# Mutating a nanobody against a Planctomycetia protein

The target is a gamma-butyrobetaine hydroxylase-like N-terminal domain-containing protein from Planctomycetia.

Target sequence: MALSLDRIEGTTMTPSAINRHDDIKQLQVVWPDGLDVMVSYRQVRLECHCAHCVDEWTGKPLLDPDTVPLDVAIEKLELRGNYAIKISWTDGHDTGLYTWTRLAEITRNDDSSTI

Starting nanobody, numbered sequentially along its chain: QVQLVESGGGLVQAGGSLRLSCAASGRTSRIYAMGWFRQAPGKEREIVGAIRWSDGSTYYADSVRGRVTISRDYAQNTVYLQMNSLKPEDTAVYYCAATDIELDLDEPNLRFMTYWGQGTQVTVSS

Computed backbone of the complex, before any changes:
């Protein structure tokens, strides 16, 4: 019998904090290992993987980045169970669910900061 | 941004009562819930209780259940913590906190508070 540690690691990490910085339009995500990341609202919006933004059958992007306002902001942020946040955006998009895994992907892979 | 200002702390005899107030100002329209936390010397900060702004639903930690009541005043954007039957172990700095994240009122979720007051000291003498 063989055990794989990779499967265990990906499902249990939960942020220590999630903070809205509306004045600079950045979301702060703090992880239990001390990683503290600021990511722009527009980047988080562009990386939405809901069925309206990504084709559920093919996985291809449906969201045209040019339709997302440069000043898009968070209208409402909801904690969903112990596994995700849901974000309602000022552009009217309100189907965006971001699991802890997805947030980790966004915060590790965000090569740009909003300055 | 939301500013929170606590008041009502002080010295009280064991068995006594104390009422803390926390006034919110700034962009208060986004507040979803407010709550009270406390931190005794050498201990980690712990939830005391919280109230959902929209419907007045409350949560209380087991260590204080039955001895505290949280209430709100919509017009003044103020939350209160009424503490009765105070014990020396209730001695702590008490913090008001607020969140603009919609969440269920339970202990794991209440750690996601966004705004914090500076704290007010409560000392219960034996």
């Amino acid at each position: 019998m063989a055990l794989s540690l990779d499967r265990i690691e990906g499902t249990t990490m939960t942020p220590s904090a999630i903070n809205r910085h509306d004045d600079i339009k950045q979301l702060q995500v703090v992880w239990p290992d001390g990683l503290d990341v600021m990511v722009s609202y527009r980047q988080v919006r562009l990386e939405c993987h809901c069925a309206h933004c990504v084709d559920e059958w093919t996985g291809k992007p449906l969201l045209d980045p040019d339709t997302v306002p440069l000043d898009v902001a968070i209208e409402k942020l909801e904690l969903r169970g112990n596994y995700a946040i849901k974000i309602s955006w000022t552009d009217g998009h309100d189907t965006g669910l971001y699991t802890w895994t997805r947030l980790a992907e966004i915060t590790r892979n965000d090569d740009s900061s909003t300055i | 941004q939301v500013q929170l200002v606590e008041s009502g702390g002080g010295l009280v005899q064991a068995g006594g009562s104390l009422r803390l107030s926390c006034a919110a100002s700034g962009r208060t329209s986004r507040i979803y819930a407010m709550g009270w936390f406390r931190q005794a010397p050498g201990k980690e900060r712990e939830i005391v209780g919280a109230i959902r702004w929209s419907d007045g639903s409350t949560y209380y930690a087991d260590s204080v259940r039955g001895r505290v009541t949280i209430s709100r005043d919509y017009a003044q954007n103020t939350v209160y913590l009424q503490m009765n039957s105070l014990k020396p172990e209730d001695t702590a700095v008490y913090y008001c906190a607020a969140t603009d994240i919609e969440l269920d009122l339970d202990e794991p979720n209440l750690r996601f508070m966004t705004y914090w007051g500076q704290g007010t000291q409560v000392t219960v003498s034996s």

All structures and binding effects here are computed predictions that experiments would have to confirm.

## CDR3 near target L79 and R20

What does D100E/N109E/F112T do to the starting nanobody?

Predicted affinity falls sharply. In the starting design, binder D100 lies against target R20, binder N109 against target L79, and binder F112 across target A17, I18 and L79. The mutant cannot be placed reliably, so its contacts are unknown. Removing an aromatic ring from a hydrophobic patch and putting a charge beside it are both plausible costs. The starting design remains the running best.

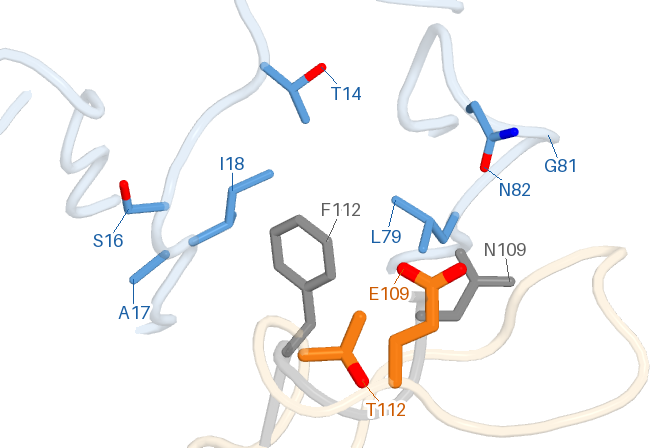
F112T and N109E are overlaid on the earlier pose near target A17, I18 and L79, with old side chains gray, new ones orange and target residues blue. The close-ups each come from a single predicted structure, whose polar contacts are dashed; a bond that most other predictions lack is treated as absent in the text.

How does D100E/N109F/T114R compare with the same starting point?

It ranks far better. Binder F109 keeps the contact with target L79 and extends to the target's loop residues G81 and N82. Where binder T114 only grazes target I18 and N19, R114 rests against N19 and hydrogen-bonds to the backbone of target R20. Binder I101 also gains target I85, while E100 has little contact left with target R20.

The larger nonpolar surface at 109 and the long hydrogen-bond donor at 114 probably help, though neither is tested alone. All three mutations carry forward into the running best.

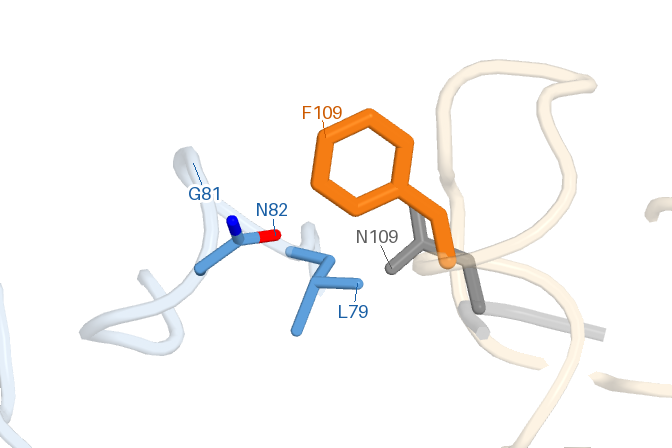
N109F is shown beside target L79, G81 and N82.

What happens with F109N/R114Q?

Predicted affinity is much lower, and no dependable pose emerges. Asparagine takes away the ring that covers target L79, G81 and N82. Glutamine can donate a hydrogen bond, but it is shorter than arginine and may not reach the backbone of target R20. The result suggests that at least one of the two replaced residues matters.

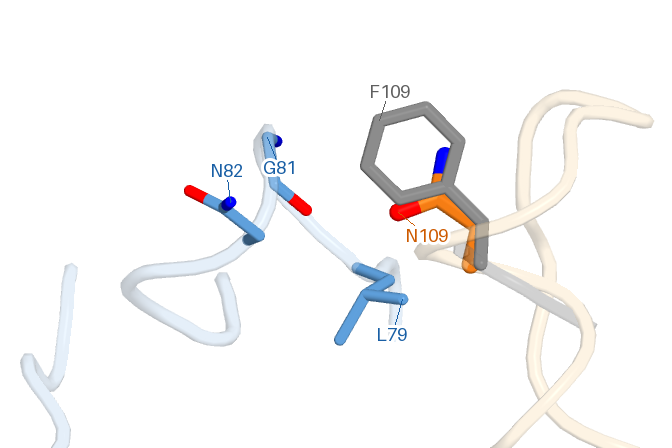
F109N is shown with target L79, G81 and N82.

## CDR3 along the target's K76–L79 strand and its surroundings

How does the running best respond to E102V/F109L/R114Q?

The mutant underperforms by a wide margin in silico, and its placement is uncertain. In the running best, binder E102 forms a salt bridge with target K76 and pairs its backbone with those of target L77 and L79. Valine could keep the backbone bonds but cannot form the salt bridge. The binder also gives up F109 and R114, so the cost cannot be assigned to one position.

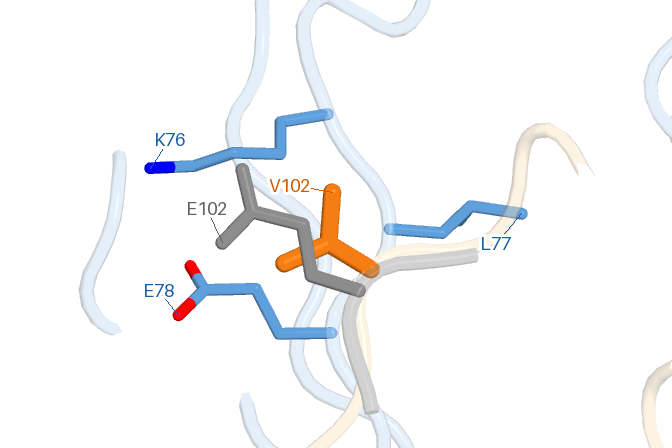
E102V is overlaid on the earlier pose beside target K76, L77 and E78.

Where does L103I/F109L/R111Q rank?

It ranks far worse. Binder I103 touches target L79 as leucine does, and Q111 gains a hydrogen bond to the backbone of target P15, whereas R111 only brushes target T14 and S16. However, binder L109 has no lasting contact with the target, and F112 loses target A17. Hydrophobic character alone may be insufficient at 109, where leucine lacks the reach and flat face of phenylalanine.

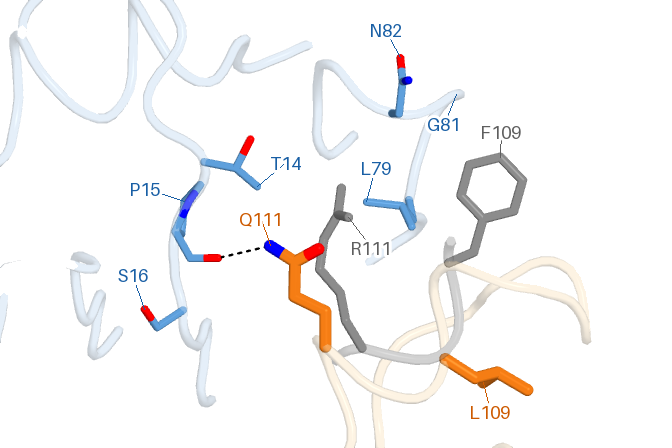
R111Q and F109L appear with target T14, P15, S16, L79, G81 and N82.

What is the effect of E102R/F109V?

Predicted affinity falls steeply, with no trustworthy pose to inspect. Arginine at 102 might complement target E78, but it replaces the salt bridge to target K76 with a possible repulsion. Valine at 109 is probably too short to cover target L79 and the adjoining loop as the ring does.

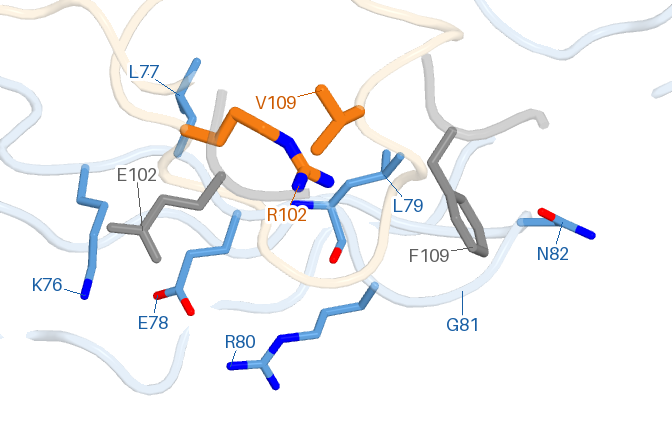
E102R and F109V are overlaid on the earlier pose along target K76 through N82.

How does R30K/F109K/R114H fare?

It ranks far worse, and its binding geometry is unresolved. In the running best, R30 of CDR1 forms a salt bridge with target D22 while lying against the like-charged target R20. Lysine preserves that charge, so the other mutations look more disruptive. Binder K109 brings a charge toward hydrophobic target L79, and H114 may fall short of the backbone of target R20.

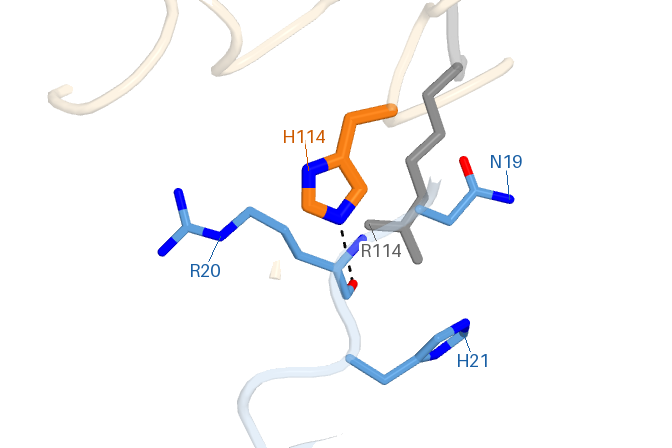
R114H is shown near target N19, R20 and H21.

What follows from R30H/E102D/L103G?

Predicted affinity rises. Binder H30 stays against target R20 and loses the salt bridge to target D22, but a mostly neutral histidine may relieve the repulsion between two arginines. Binder D102 retains the salt bridge to target K76 and the backbone bonds to target L77 and L79. It no longer presses against target E78, although their charges remain close. Binder G103 hardly meets target L79.

Contacts shift elsewhere too. Binder Y32, E100 and P108 settle against target K76, R20 and N82, respectively, while I101 loses target E78 and F109 loses target G81 and N82. The gain belongs to the combination, which becomes the running best.

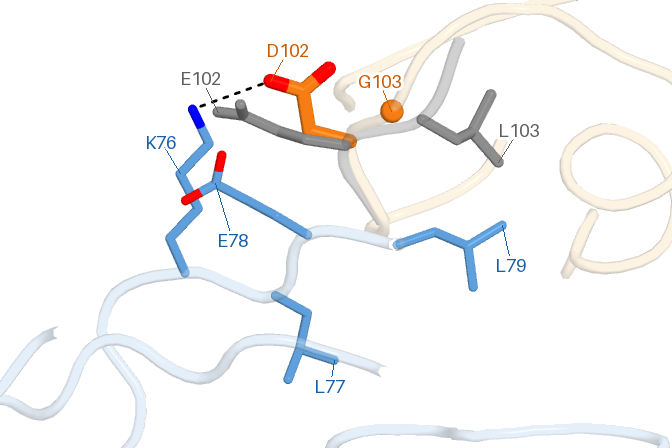
E102D and L103G are shown along target K76, L77, E78 and L79.

What does I101L/D102M/P108S change?

Predicted affinity is far lower. Binder M102 keeps the backbone pairing but cannot form a salt bridge with target K76. Binder L101 still meets target L77 and L79 but exchanges target I85 for E78, and S108 only skims target N82, where proline sits snugly. In CDR1, H30 and Y32 lose target R20 and K76. Backbone pairing is apparently not enough without suitable side chains around it.

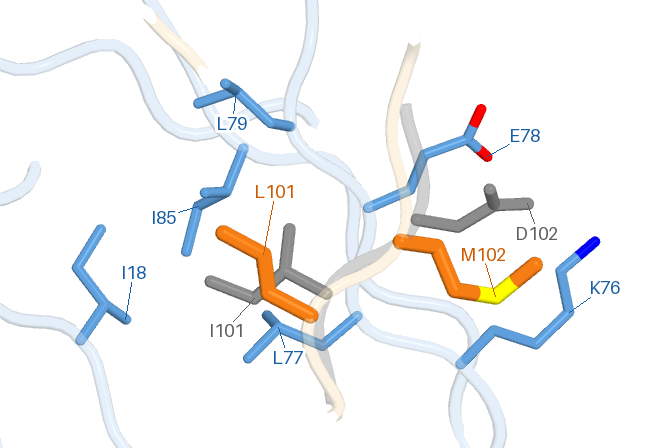
D102M and I101L appear with target K76, L77, E78, L79 and I85.

## The patch around target I18 and the neighboring loops

How does E100S/F112G compare with the running best?

It underperforms heavily in silico and yields no reliable complex. In the running best, binder F112 fits against target A17, I18, L79 and W100, a nonpolar cluster well suited to an aromatic ring. Glycine would leave that space empty. Serine may also lose the contact that binder E100 makes with target R20, so both mutations could contribute.

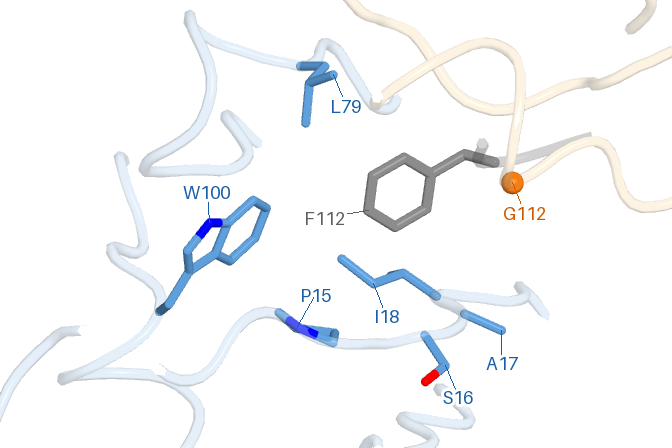
F112G is overlaid on the earlier pose near target A17, I18, L79 and W100.

What is the result of R27G/D102Q/F112Y?

The mutant ranks worse. Binder G27 loses the arginine's salt bridges to target D22 and D23, and Q102 keeps its backbone bonds but loses the salt bridge to target K76. Binder Y112 stays on target A17, I18 and L79 and adds a hydrogen bond to the backbone of target P15, but no longer lies against target W100.

Binder H30, Y32 and I101 also lose target R20, K76 and L79, respectively. Tyrosine appears to fit the patch, but its own effect cannot be separated from the lost charge pairs.

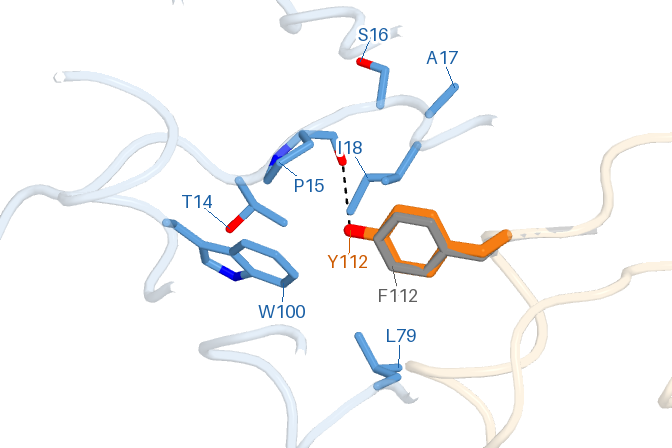
F112Y is shown among target P15, A17, I18, L79 and W100.

Where does P108T/F109I/F112Y stand?

Its predicted affinity is much lower, and its contacts cannot be assigned with confidence. The mutations alter binder P108 at target N82, F109 at target L79 and F112 in the nonpolar cluster. Since the previous mutant holds a pose with Y112, suspicion falls on the changes at 108 and 109, or on the combination.

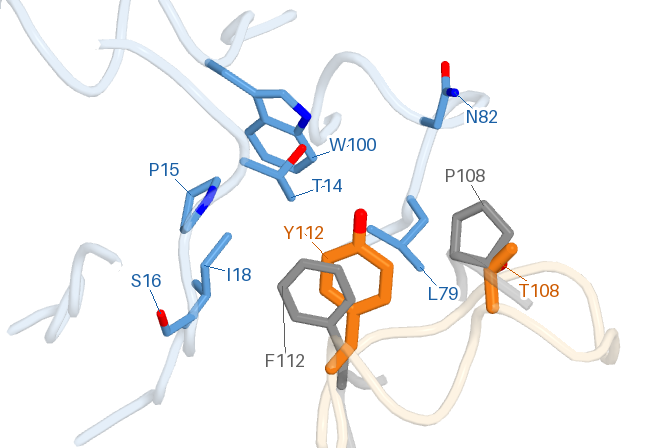
F112Y and P108T appear with target P15, I18, L79, N82 and W100.

What happens with P108T/L110F?

This mutant outperforms the running best in silico, and both mutations carry forward. Binder T108 meets target N82 as proline does, and neither leucine nor phenylalanine at 110 holds a persistent target contact. Binder F112 gains target P15.

These contacts do not clearly explain the gain, though a subtle change in loop shape is possible. Threonine is tolerated at 108 here, which makes F109I a likelier cause of the preceding loss.

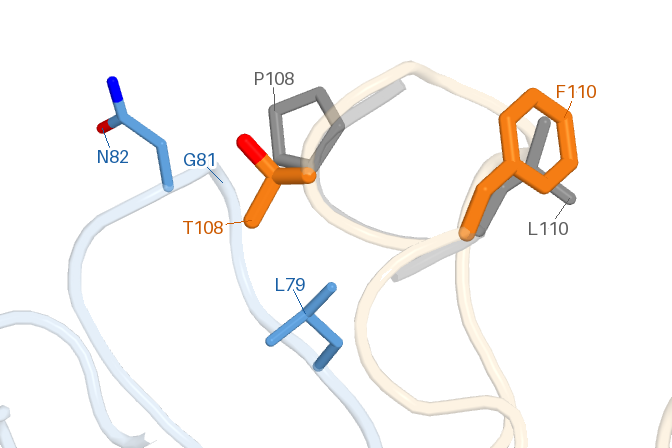
P108T and L110F are shown with target L79, G81 and N82.

How does the running best respond to E100D/F112L/R114F?

Predicted affinity falls a long way, and no convincing pose is found. Leucine at 112 probably covers less of the surface formed by target P15, A17, I18, L79 and W100. The phenylalanine side chain at 114 cannot hydrogen-bond to the backbone of target R20. Aspartate at binder position 100 already touches target R20 in the starting design, making it a less obvious liability.

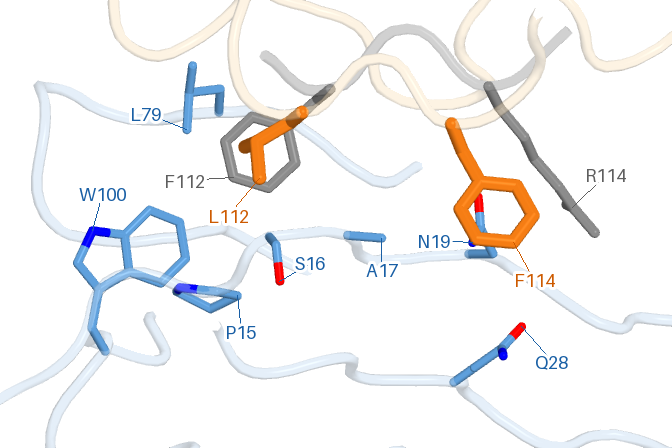
F112L and R114F appear with target P15, A17, N19, L79 and W100.

What does H30Y/F112N do?

It ranks far worse and has no well-defined position on the target. In the running best, binder H30 both touches and hydrogen-bonds to target R20, an arrangement that bulkier tyrosine may disturb. Small, polar asparagine at 112 is probably a poor match for the target's nonpolar cluster, in line with the mutants carrying threonine or glycine there.

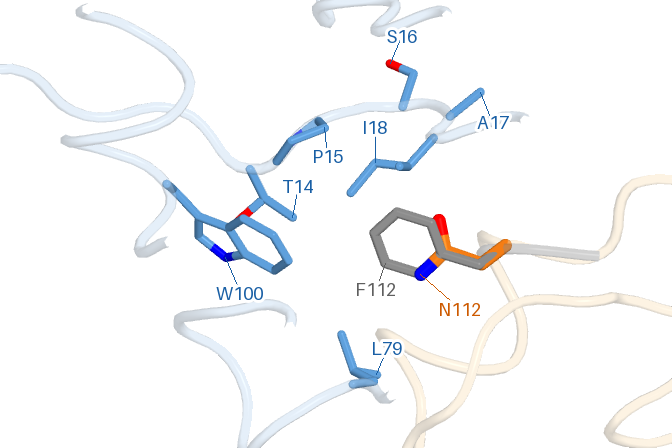
F112N is overlaid on the earlier pose among target P15, A17, I18, L79 and W100.

## The whole interface

The best design overall carries R30H/D100E/E102D/L103G/P108T/N109F/L110F/T114R. It ranks far better than the starting nanobody, and its interface is predicted with confidence.

Final sequence: QVQLVESGGGLVQAGGSLRLSCAASGRTSHIYAMGWFRQAPGKEREIVGAIRWSDGSTYYADSVRGRVTISRDYAQNTVYLQMNSLKPEDTAVYYCAATEIDGDLDETFFRFMRYWGQGTQVTVSS

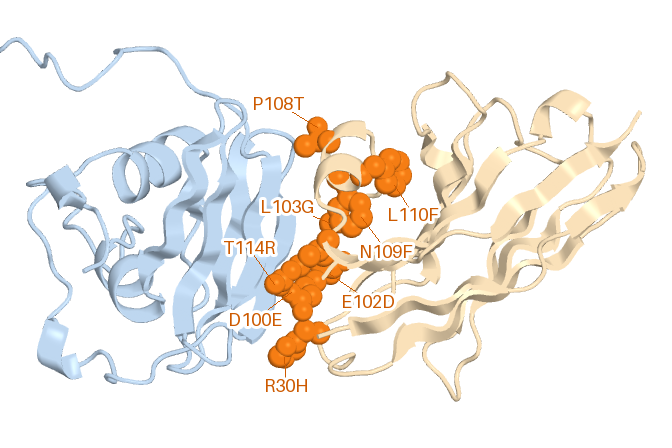
The final complex is shown with the target pale blue, the binder pale orange and side chains that differ from the start as orange spheres.

The predictions favor a binder that covers the target's nonpolar surface with CDR3. That means phenylalanine at 112 against target P15, A17, I18, L79 and W100, phenylalanine at 109 against target L79, and isoleucine at 101 against target L77, L79 and I85. They also favor an acidic residue at 102, which pairs with target K76 while its backbone bonds to the same strand.

Around that core, the preferred binder has arginine at 114 reaching the backbone of target R20, with H30 and E100 also meeting that residue. Binder R27 pairs with target D23, Y32 rests on target K76, and threonine or proline at 108 meets target N82.

The predictions disfavor mutants that remove the ring at 109 or 112, neutralize or reverse the charge at 102, or replace arginine at 114. Because every mutant combines several mutations, these preferences are inferred from recurring patterns.